Side-chain replacements in an antibody Fv modelled against a Myb-like protein

The target was a Myb-like domain-containing protein from Mesangiospermae.

Target sequence: MCTFQQSPKKTSEGSNGRTSMREFSEDEETLIAMMFKLVGKRWHLIAGRIPGRTAEEIEMYWTSKYSS

Starting heavy chain (HC) and light chain (LC), each numbered sequentially: VH: QVQLVQSGAEVKKPGASVKVSCKASGYTNTLYAIHWVRQAPGQGLEWMGYIRPSDGNTNYHQNFKDRVTMTRDTSISTAYMELSRLRSDDTAVYYCARTFNYGKIWSGFDPWGQGTTVTVSS VL: DIVMSQSPSSLSASVGDRVTITCKSSQSLLHSVLERNRLAWYQQKPGKSPKLLIQWADSRESGVPDRFSGSGSGTDFTLTISSLQPEDFATYYCQQFYSGWTFGQGTKLEIK

Modelled complex:
């Protein structure tokens, strides 16, 4: 059994996949705004209504929209 | 900023039809429906039905289903309500109103059009 | 159709009064997942379109004064005006948007 601790230092897993979210459509933005009025910051409930979006993506979108 | 602007007042004879238009401005999404509500003089609000402009889907109240047709022209953002075989008790103000709609999720009505007075008299 | 019953049908009040209007539905309006009630309140002045004041029973719309508040859940709902102003004399309607769309018969609020 060979266990070298070849460092994962070149862990390209620090890739930026999570920072290149696809742009939100106007329908998605409308739905997020309406859902926020209904359930507030319960991002998992909002994401459950929006196909292809995660709670993290919805939270990042919202935070970005209000941080000025 | 969404506004609903309706066509002008109509005077009709019993047995005729009327078609009221409702033009929407200022919206950029498909998550809505246009409802029609009427109000006879001195009376309350009576829901007639809706149309979803994105797919043309309609739902009519039972009291009107045999006489009402709701249509839309998406190229000019306009919904229509046509009521046939008019009677004197169809005299009312006819409103269009927008609601949010996504699947089974709805909202209250906002905005409302300014209303269209339809008078049916001999 | 879900029946919406408003009370009272009319009332007279003075500027500064606290006013309460009730609305009862024949079925629960509560959305179990969203935990919100599918109930709206409208104000209508003579010759004008209805104006949405409150939706989901307690969510005040933008631009609606703080003196308007909604409360209740399930089948019993209340619109309260905490200190009546001259511009508040109007007819008020509740509306369910759970199954079909049904309005209460209205409450006419008149100046005493």
């Amino acid at each position: 059994m060979c266990t070298f601790q070849q460092s994962p230092k070149k862990t390209s897993e620090g890739s930026n996949g999570r920072t290149s979210m696809r742009e939100f459509s106007e329908d998605e933005e409308t739905l997020i705004a309406m859902m926020f009025k209904l359930v507030g910051k319960r991002w998992h409930l909002i994401a459950g209504r929006i196909p292809g979006r995660t709670a993290e993506e919805i939270e990042m979108y919202w935070t970005s929209k209000y941080s000025s | 900023q969404v506004q609903l602007v309706q066509s002008g007042a109509e005077v009709k004879k019993p047995g005729a039809s009327v078609k009221v238009s409702c033009k929407a401005s200022g919206y950029t999404n498909t998550l809505y429906a246009i409802h029609w509500v009427r109000q006879a003089p001195g009376q309350g609000l009576e829901w007639m039905g809706y149309i979803r402009p994105s797919d043309g889907n309609t739902n009519y109240h039972q009291n009107f289903k045999d006489r009402v047709t709701m249509t839309r022209d998406t190229s000019i953002s306009t919904a229509y309500m046509e009521l046939s075989r008019l009677r004197s008790d169809d005299t009312a103000v006819y409103y269009c109103a927008r609601t949010f709609n996504y699947g089974k999720i709805w909202s209250g009505f906002d905005p409302w059009g300014q209303g269209t007075t339809v008078t049916v008299s001999s | 159709d879900i029946v919406m019953s408003q009370s009272p049908s009319s009332l007279s009040a003075s500027v500064g009064d606290r006013v309460t209007i009730t609305c009862k539905s024949s079925q629960s309006l509560l959305h179990s997942v969203l935990e919100r009630n599918r109930l709206a309140w409208y104000q209508q002045k003579p010759g004008k379109s209805p104006k949405l004041l409150i939706q989901w029973a307690d969510s005040r719309e933008s631009g609606v004064p703080d003196r308007f508040s909604g409360s209740g859940s399930g089948t019993d709902f209340t619109l309260t005006i905490s200190s009546l102003q001259p511009e508040d004399f109007a007819t008020y309607y509740c509306q369910q948007f759970y199954s079909g769309w049904t309005f209460g018969q209205g409450t006419k609020l008149e100046i005493k």

All structures and binding outcomes described here were computed, and none was measured.

1. HC Thr30 to Glu was combined with HC Tyr102 to Asn. The threonine had hydrogen-bonded to target Asp27, while the tyrosine lay against target Leu31 and bonded to the backbone of target Arg49. The variant ranked worse than the start, which remained the running best. No reliable pose emerged, but repulsion between two acids and loss of the aromatic ring were both plausible costs.

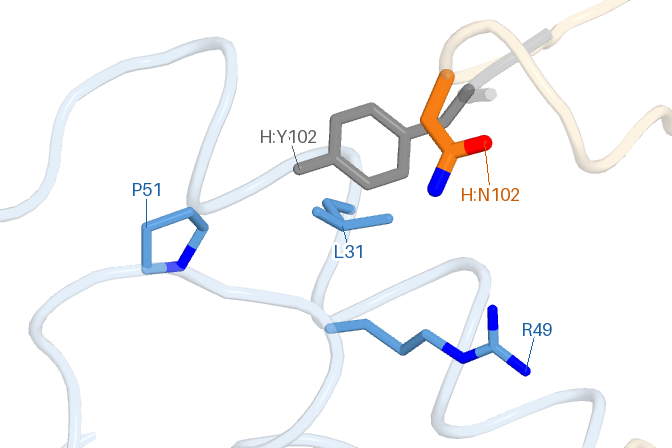
HC Tyr102 to Asn, overlaid on the earlier pose, with the old side chain gray, the new one orange and target Leu31, Arg49 and Pro51 blue. Only one of the repeated predictions is pictured each time, with dashes for its possible hydrogen bonds; the text counts only contacts that most of the models share.

2. HC Tyr102 to Arg was paired with LC Leu34 to Phe. The tyrosine had contacted target Leu31 and Arg49, and the leucine had only grazed target Met35, Leu38, Val39, Arg42 and Arg49. The pair was predicted to weaken binding and was dropped. The complex could not be modelled with confidence, although a positive charge near target Arg49 may have been unfavorable.

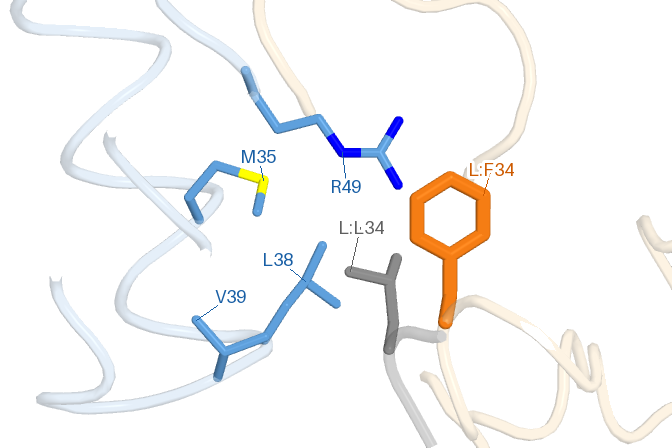
LC Leu34 to Phe, overlaid on the earlier pose, with target Met35, Leu38, Val39 and Arg49.

3. LC Arg36 to His changed a CDR-L1 residue that rested on target Leu38. The variant ranked about level with the running best and was not adopted. Histidine kept the same contact, which suggested that this packing did not require a long, charged side chain.

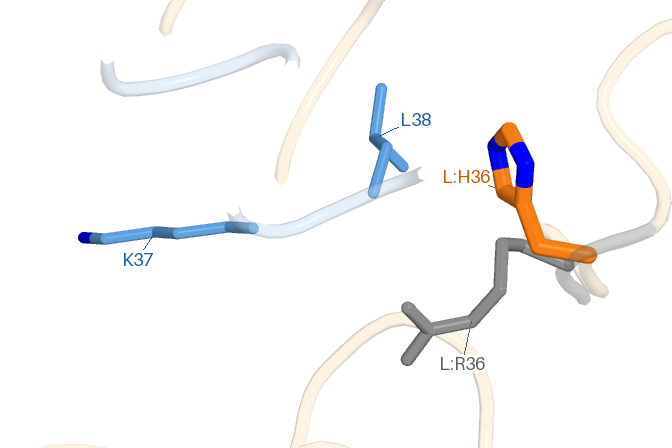
LC Arg36 to His, with target Lys37 and Leu38.

4. This step joined HC Asn29 to Arg with LC Trp56 to Tyr. The asparagine had touched target Asp27 and hydrogen-bonded to target Thr30, and the tryptophan had leaned on target Leu38. The design ranked lower and was set aside. Its pose was uncertain, so crowding by arginine and poorer coverage by the smaller ring remained conjectures.

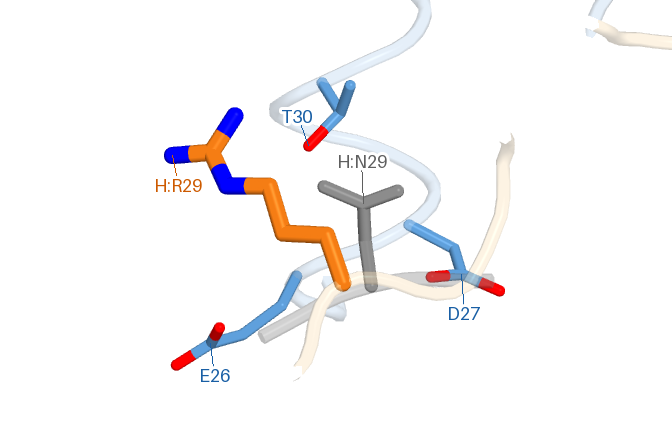
HC Asn29 to Arg, overlaid on the earlier pose, with target Glu26, Asp27 and Thr30.

5. HC Leu31 to Lys and HC Phe100 to Trp altered two residues facing a target helix. The leucine had met target Asp27, Thr30 and Leu31, and the phenylalanine target Thr30 and Met34. Predicted binding weakened, and neither replacement was kept. No dependable structure resulted. Lysine may have brought charge into a partly nonpolar site, or tryptophan may have been too bulky.

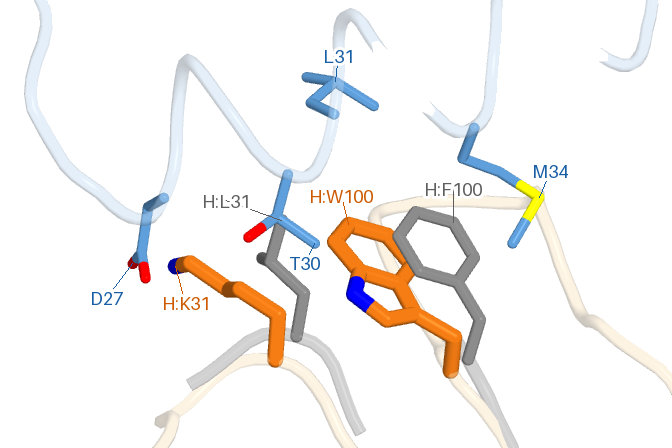
HC Leu31 to Lys and HC Phe100 to Trp, overlaid on the earlier pose, with target Asp27, Thr30, Leu31 and Met34.

6. LC Val33 to Glu changed a CDR-L1 residue that had no consistent contact with the target. It was predicted to strengthen binding, and the variant became the running best. The glutamate formed a salt bridge with target Arg49. HC Tyr102 also gained packing against that arginine, and LC Trp56 against target Lys37. Because the replacement was made alone, the gain belonged to it, most likely through charge pairing that valine could not provide.

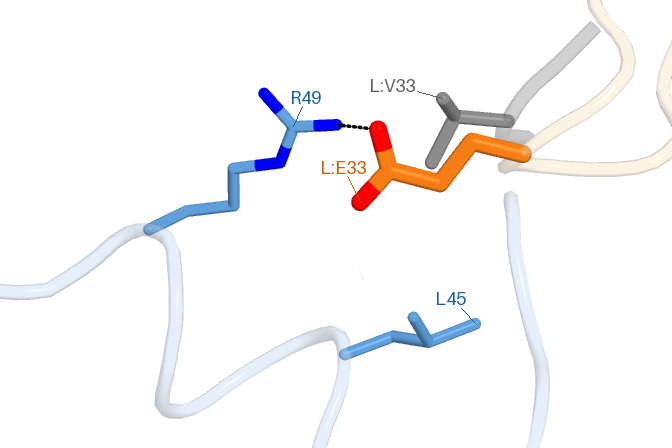
LC Val33 to Glu, with target Leu45 and Arg49.

7. HC Thr30 to Asn accompanied HC Phe100 to Ile. The threonine had hydrogen-bonded to target Asp27, and the ring had spanned target Thr30, Leu31 and Met34. The variant ranked worse than the running best and was discarded. Asparagine kept only the bond made through its backbone, isoleucine reached only target Met34, and HC Tyr102 lost its bond to the target backbone. New packing elsewhere, including against target Leu45 and Pro51, apparently did not compensate.

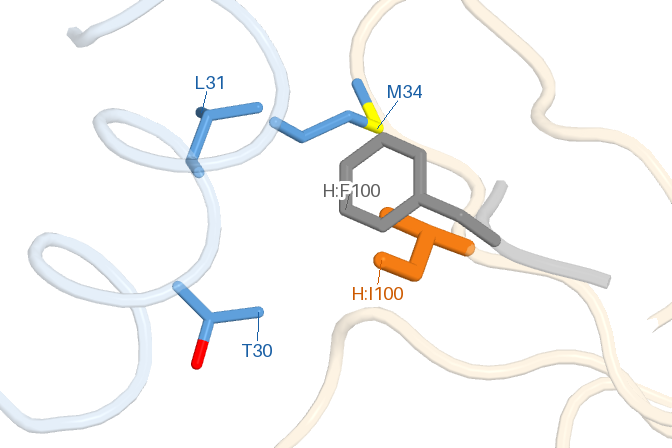
HC Phe100 to Ile, with target Thr30, Leu31 and Met34.

8. HC Asn29 to Lys was tested with HC Tyr102 to Leu. The asparagine had sat against target Asp27 and Thr30, and the tyrosine had touched target Leu31 and Arg49, bonding to the latter's backbone. The pair ranked lower and was not retained. No trustworthy pose was obtained, though leucine lacked both the ring and the hydroxyl of tyrosine, which may have mattered.

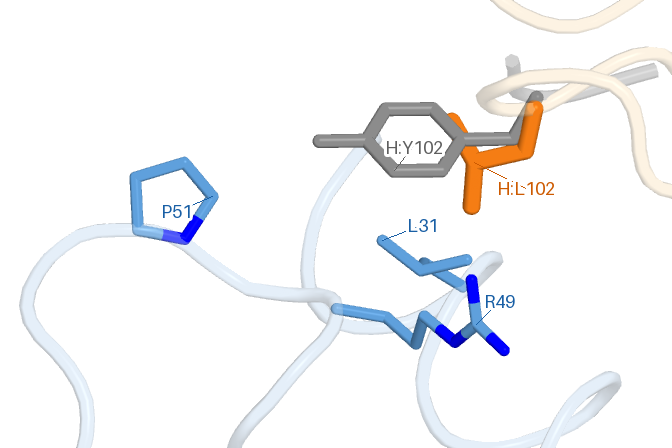
HC Tyr102 to Leu, overlaid on the earlier pose, with target Leu31, Arg49 and Pro51.

9. HC Leu31 to Tyr came with LC Trp101 to Ile. The leucine had contacted target Asp27, Thr30 and Leu31, whereas the CDR-L3 tryptophan had no persistent target contact. The replacements were predicted to weaken binding and were dropped. The binding geometry was unresolved. Tyrosine might have crowded the helix, or the tryptophan might have supported the antibody's own loops.

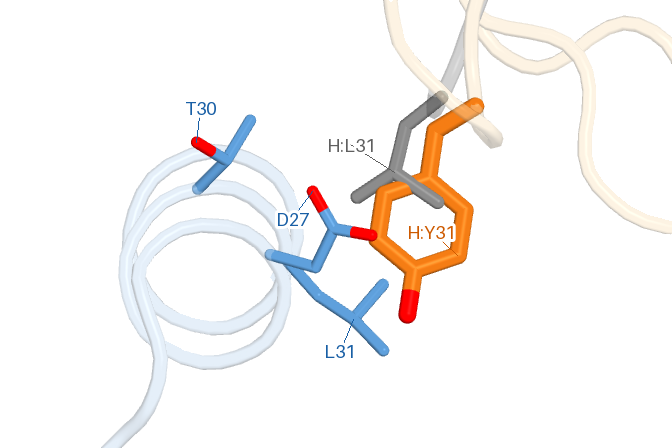
HC Leu31 to Tyr, overlaid on the earlier pose, with target Asp27, Thr30 and Leu31.

10. LC Arg36 to Asn replaced a residue that now lay against target Leu38 and hydrogen-bonded to the backbone of target Lys37 and Leu38. Predicted binding was essentially unchanged, so arginine stayed. Asparagine preserved the packing without the hydrogen bonds, implying that those bonds added little.

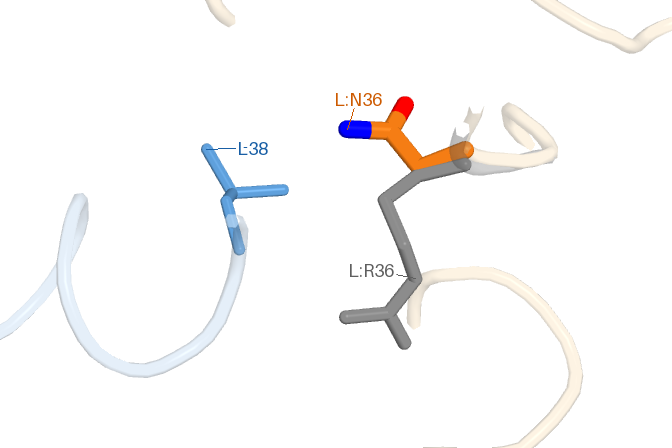
LC Arg36 to Asn, with target Leu38 and the old binder overlaid on the new pose.

11. HC Asn29 to His was combined with LC Gln55 to Tyr. The asparagine had touched target Asp27 and Thr30, while the framework glutamine made no regular target contact. The design ranked worse and was not kept. Histidine made no lasting contact, and tyrosine only brushed target Lys37. HC Thr30 lost its backbone bond to target Asp27, and HC Tyr102 lost its hold on target Arg49, so the cost seemed to extend beyond the replaced positions.

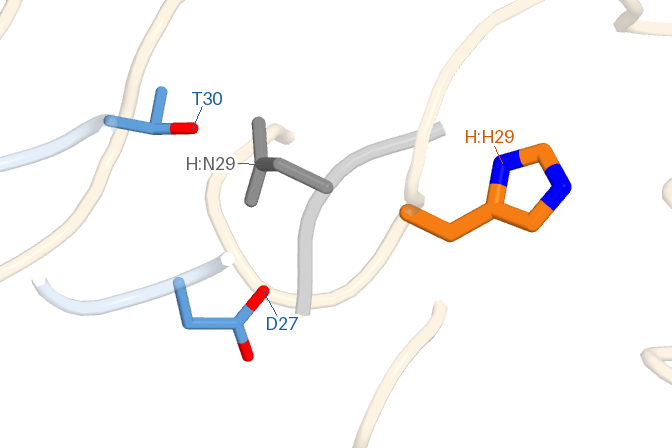
HC Asn29 to His, with target Asp27 and Thr30.

12. HC Lys104 to Asp and LC Leu34 to Asp introduced two acids. The CDR-H3 lysine had no stable target contact, and the leucine had skimmed target Leu38, Val39, Arg42 and Arg49. The variant ranked higher and became the running best. HC Asp104 formed a salt bridge with target Arg49, while LC Asp34 met target Leu38 and bonded through its own backbone to target Arg42. Added negative charge probably suited this basic region, although the two contributions could not be separated.

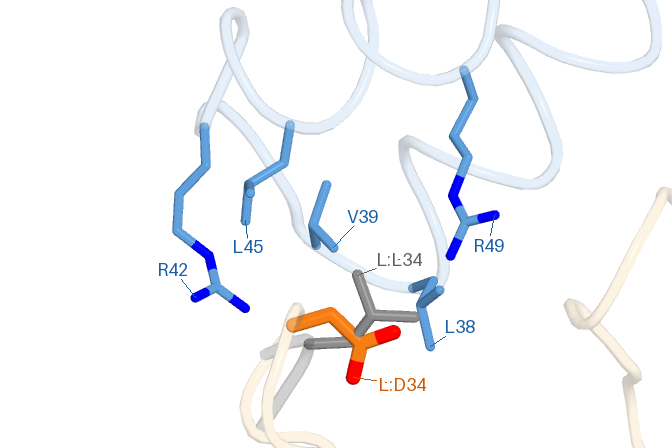
LC Leu34 to Asp, with target Leu38, Val39, Arg42, Leu45 and Arg49.

13. HC Tyr102 to Ile and HC Ile105 to Gln both fell in CDR-H3. The tyrosine had rested on target Leu31, and the isoleucine on target Met35, Leu38 and Arg49. The pair was predicted to weaken binding greatly and was rejected. No credible pose was available to explain this, but removing a ring while making a nearby hydrophobic residue polar may have disrupted the nonpolar center of the interface.

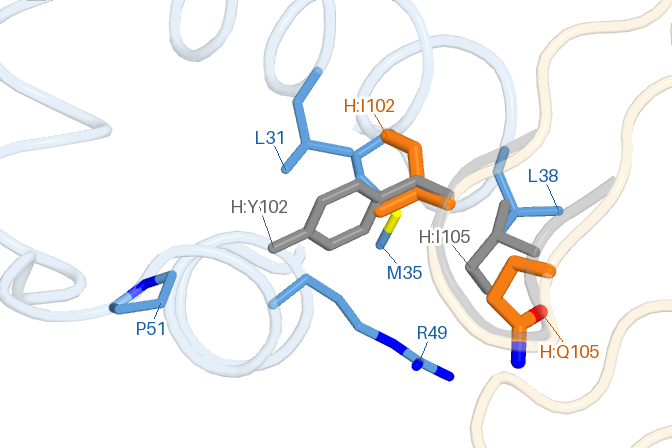
HC Tyr102 to Ile and HC Ile105 to Gln, overlaid on the earlier pose, with target Leu31, Met35, Leu38, Arg49 and Pro51.

14. LC Asp34 to Phe was paired with LC Arg38 to Tyr. The aspartate had contacted target Leu38 and Arg42, and the arginine had lightly touched target Leu38. The design ranked better and became the running best. Phenylalanine kept the backbone bond to target Arg42 and covered target Met35, Leu38, Val39 and Arg49, while tyrosine remained peripheral. Elsewhere, HC Leu31 reached target Phe4, HC Ser54 target Thr3, and LC Glu33 target Leu45. Broader hydrophobic packing was a likely cause, but removing a positive charge may also have helped. The result hinted that HC Arg102 had been the liability in step 2, though the backgrounds differed.

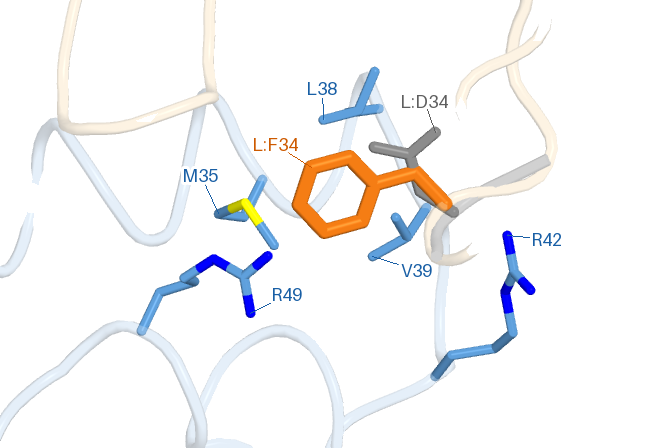
LC Asp34 to Phe, with target Met35, Leu38, Val39, Arg42 and Arg49 and the old binder overlaid on the new pose.

15. HC Tyr102 to Met was made alongside LC Trp56 to Ile. The tyrosine had lain against target Cys2, Phe4 and Leu31, and the tryptophan against target Met34, Lys37 and Leu38. The variant ranked far lower and was discarded. In a shifted pose, methionine met target Met35 and Arg49, isoleucine retained only target Lys37, and HC Thr30 and HC Leu31 lost contacts with target Asp27. One or both rings had probably helped to orient the antibody.

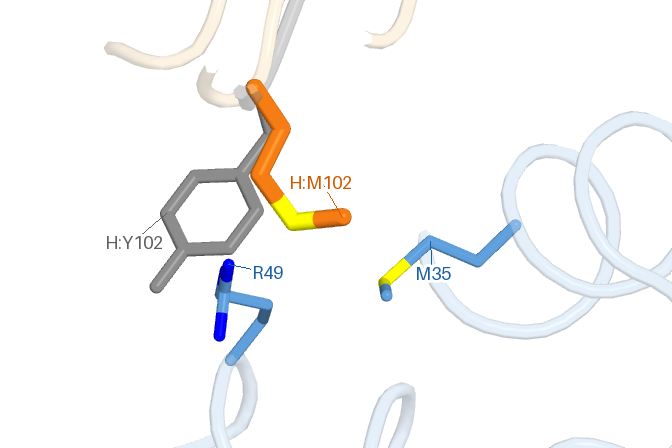
HC Tyr102 to Met, with target Met35 and Arg49 and the old binder overlaid on the new pose.

16. LC Phe34 to Met was joined by LC Tyr38 to Ile. The phenylalanine had covered target Met35, Leu38, Val39 and Arg49, and the tyrosine had just reached target Leu38. Predicted binding weakened, and the running best stood. Methionine kept the backbone bond to target Arg42 and most of the packing but missed target Arg49, and isoleucine made no sustained contact. Packing against target Cys2 and Thr3 was also lost. These losses may have outweighed a new contact between HC Ser107 and target Met34.

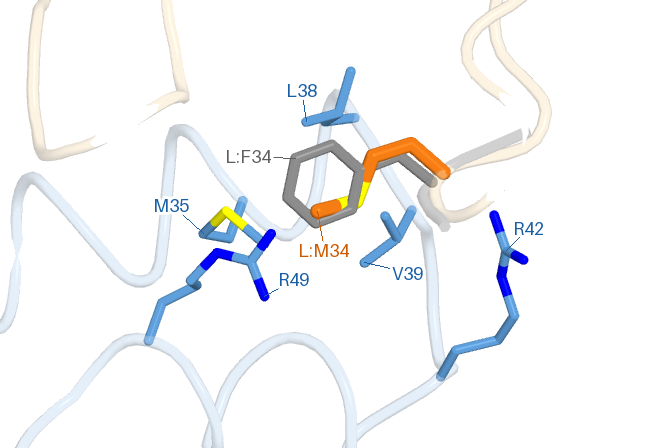
LC Phe34 to Met, with target Met35, Leu38, Val39, Arg42 and Arg49.

The best design overall came from step 14 and ranked far better than the start, with a confidently predicted interface. It carried HC Lys104 to Asp, LC Val33 to Glu, LC Leu34 to Phe (by way of Asp) and LC Arg38 to Tyr.

Final sequence: VH: QVQLVQSGAEVKKPGASVKVSCKASGYTNTLYAIHWVRQAPGQGLEWMGYIRPSDGNTNYHQNFKDRVTMTRDTSISTAYMELSRLRSDDTAVYYCARTFNYGDIWSGFDPWGQGTTVTVSS VL: DIVMSQSPSSLSASVGDRVTITCKSSQSLLHSEFERNYLAWYQQKPGKSPKLLIQWADSRESGVPDRFSGSGSGTDFTLTISSLQPEDFATYYCQQFYSGWTFGQGTKLEIK

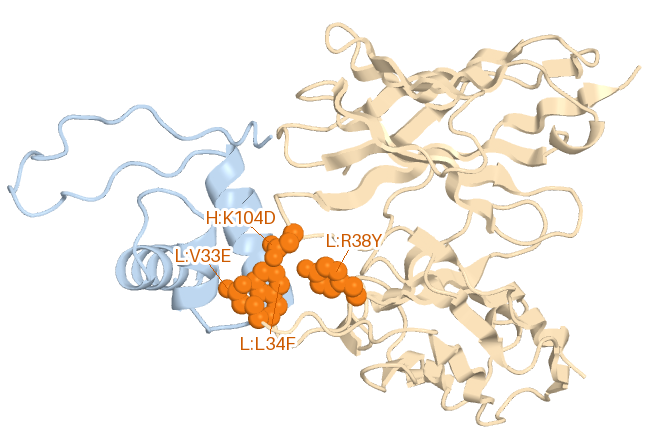
The whole final complex, with the target pale blue, the binder pale orange and side chains that differ from the start as orange spheres.

Taken together, the predictions favored hydrophobic coverage of the target's helical surface from Leu31 to Val39, flanked by acids facing its arginines. LC Glu33 and HC Asp104 paired with target Arg49, and LC Glu35 with target Arg42, although only the benefit of LC Glu33 was isolated. The preferred packing residues were aromatic at HC 100, HC 102, LC 34 and LC 56, and aliphatic at HC 31 and HC 105. Small polar residues suited the edge, where HC Asn29, Thr30 and Ser54 met target Thr30, Asp27 and Thr3, respectively. LC 36 accepted Arg, His or Asn, each of which contacted target Leu38.

The predictions disfavored designs that gave up those rings, enlarged HC positions 29 to 31 or HC 100, or put charged or polar side chains in place of HC Leu31 or HC Ile105. Every variant lacking HC Tyr102 ranked lower, making its removal the most consistently disfavored change. All of these variants carried two replacements, however, so the cautions applied more firmly to the combinations than to any single residue.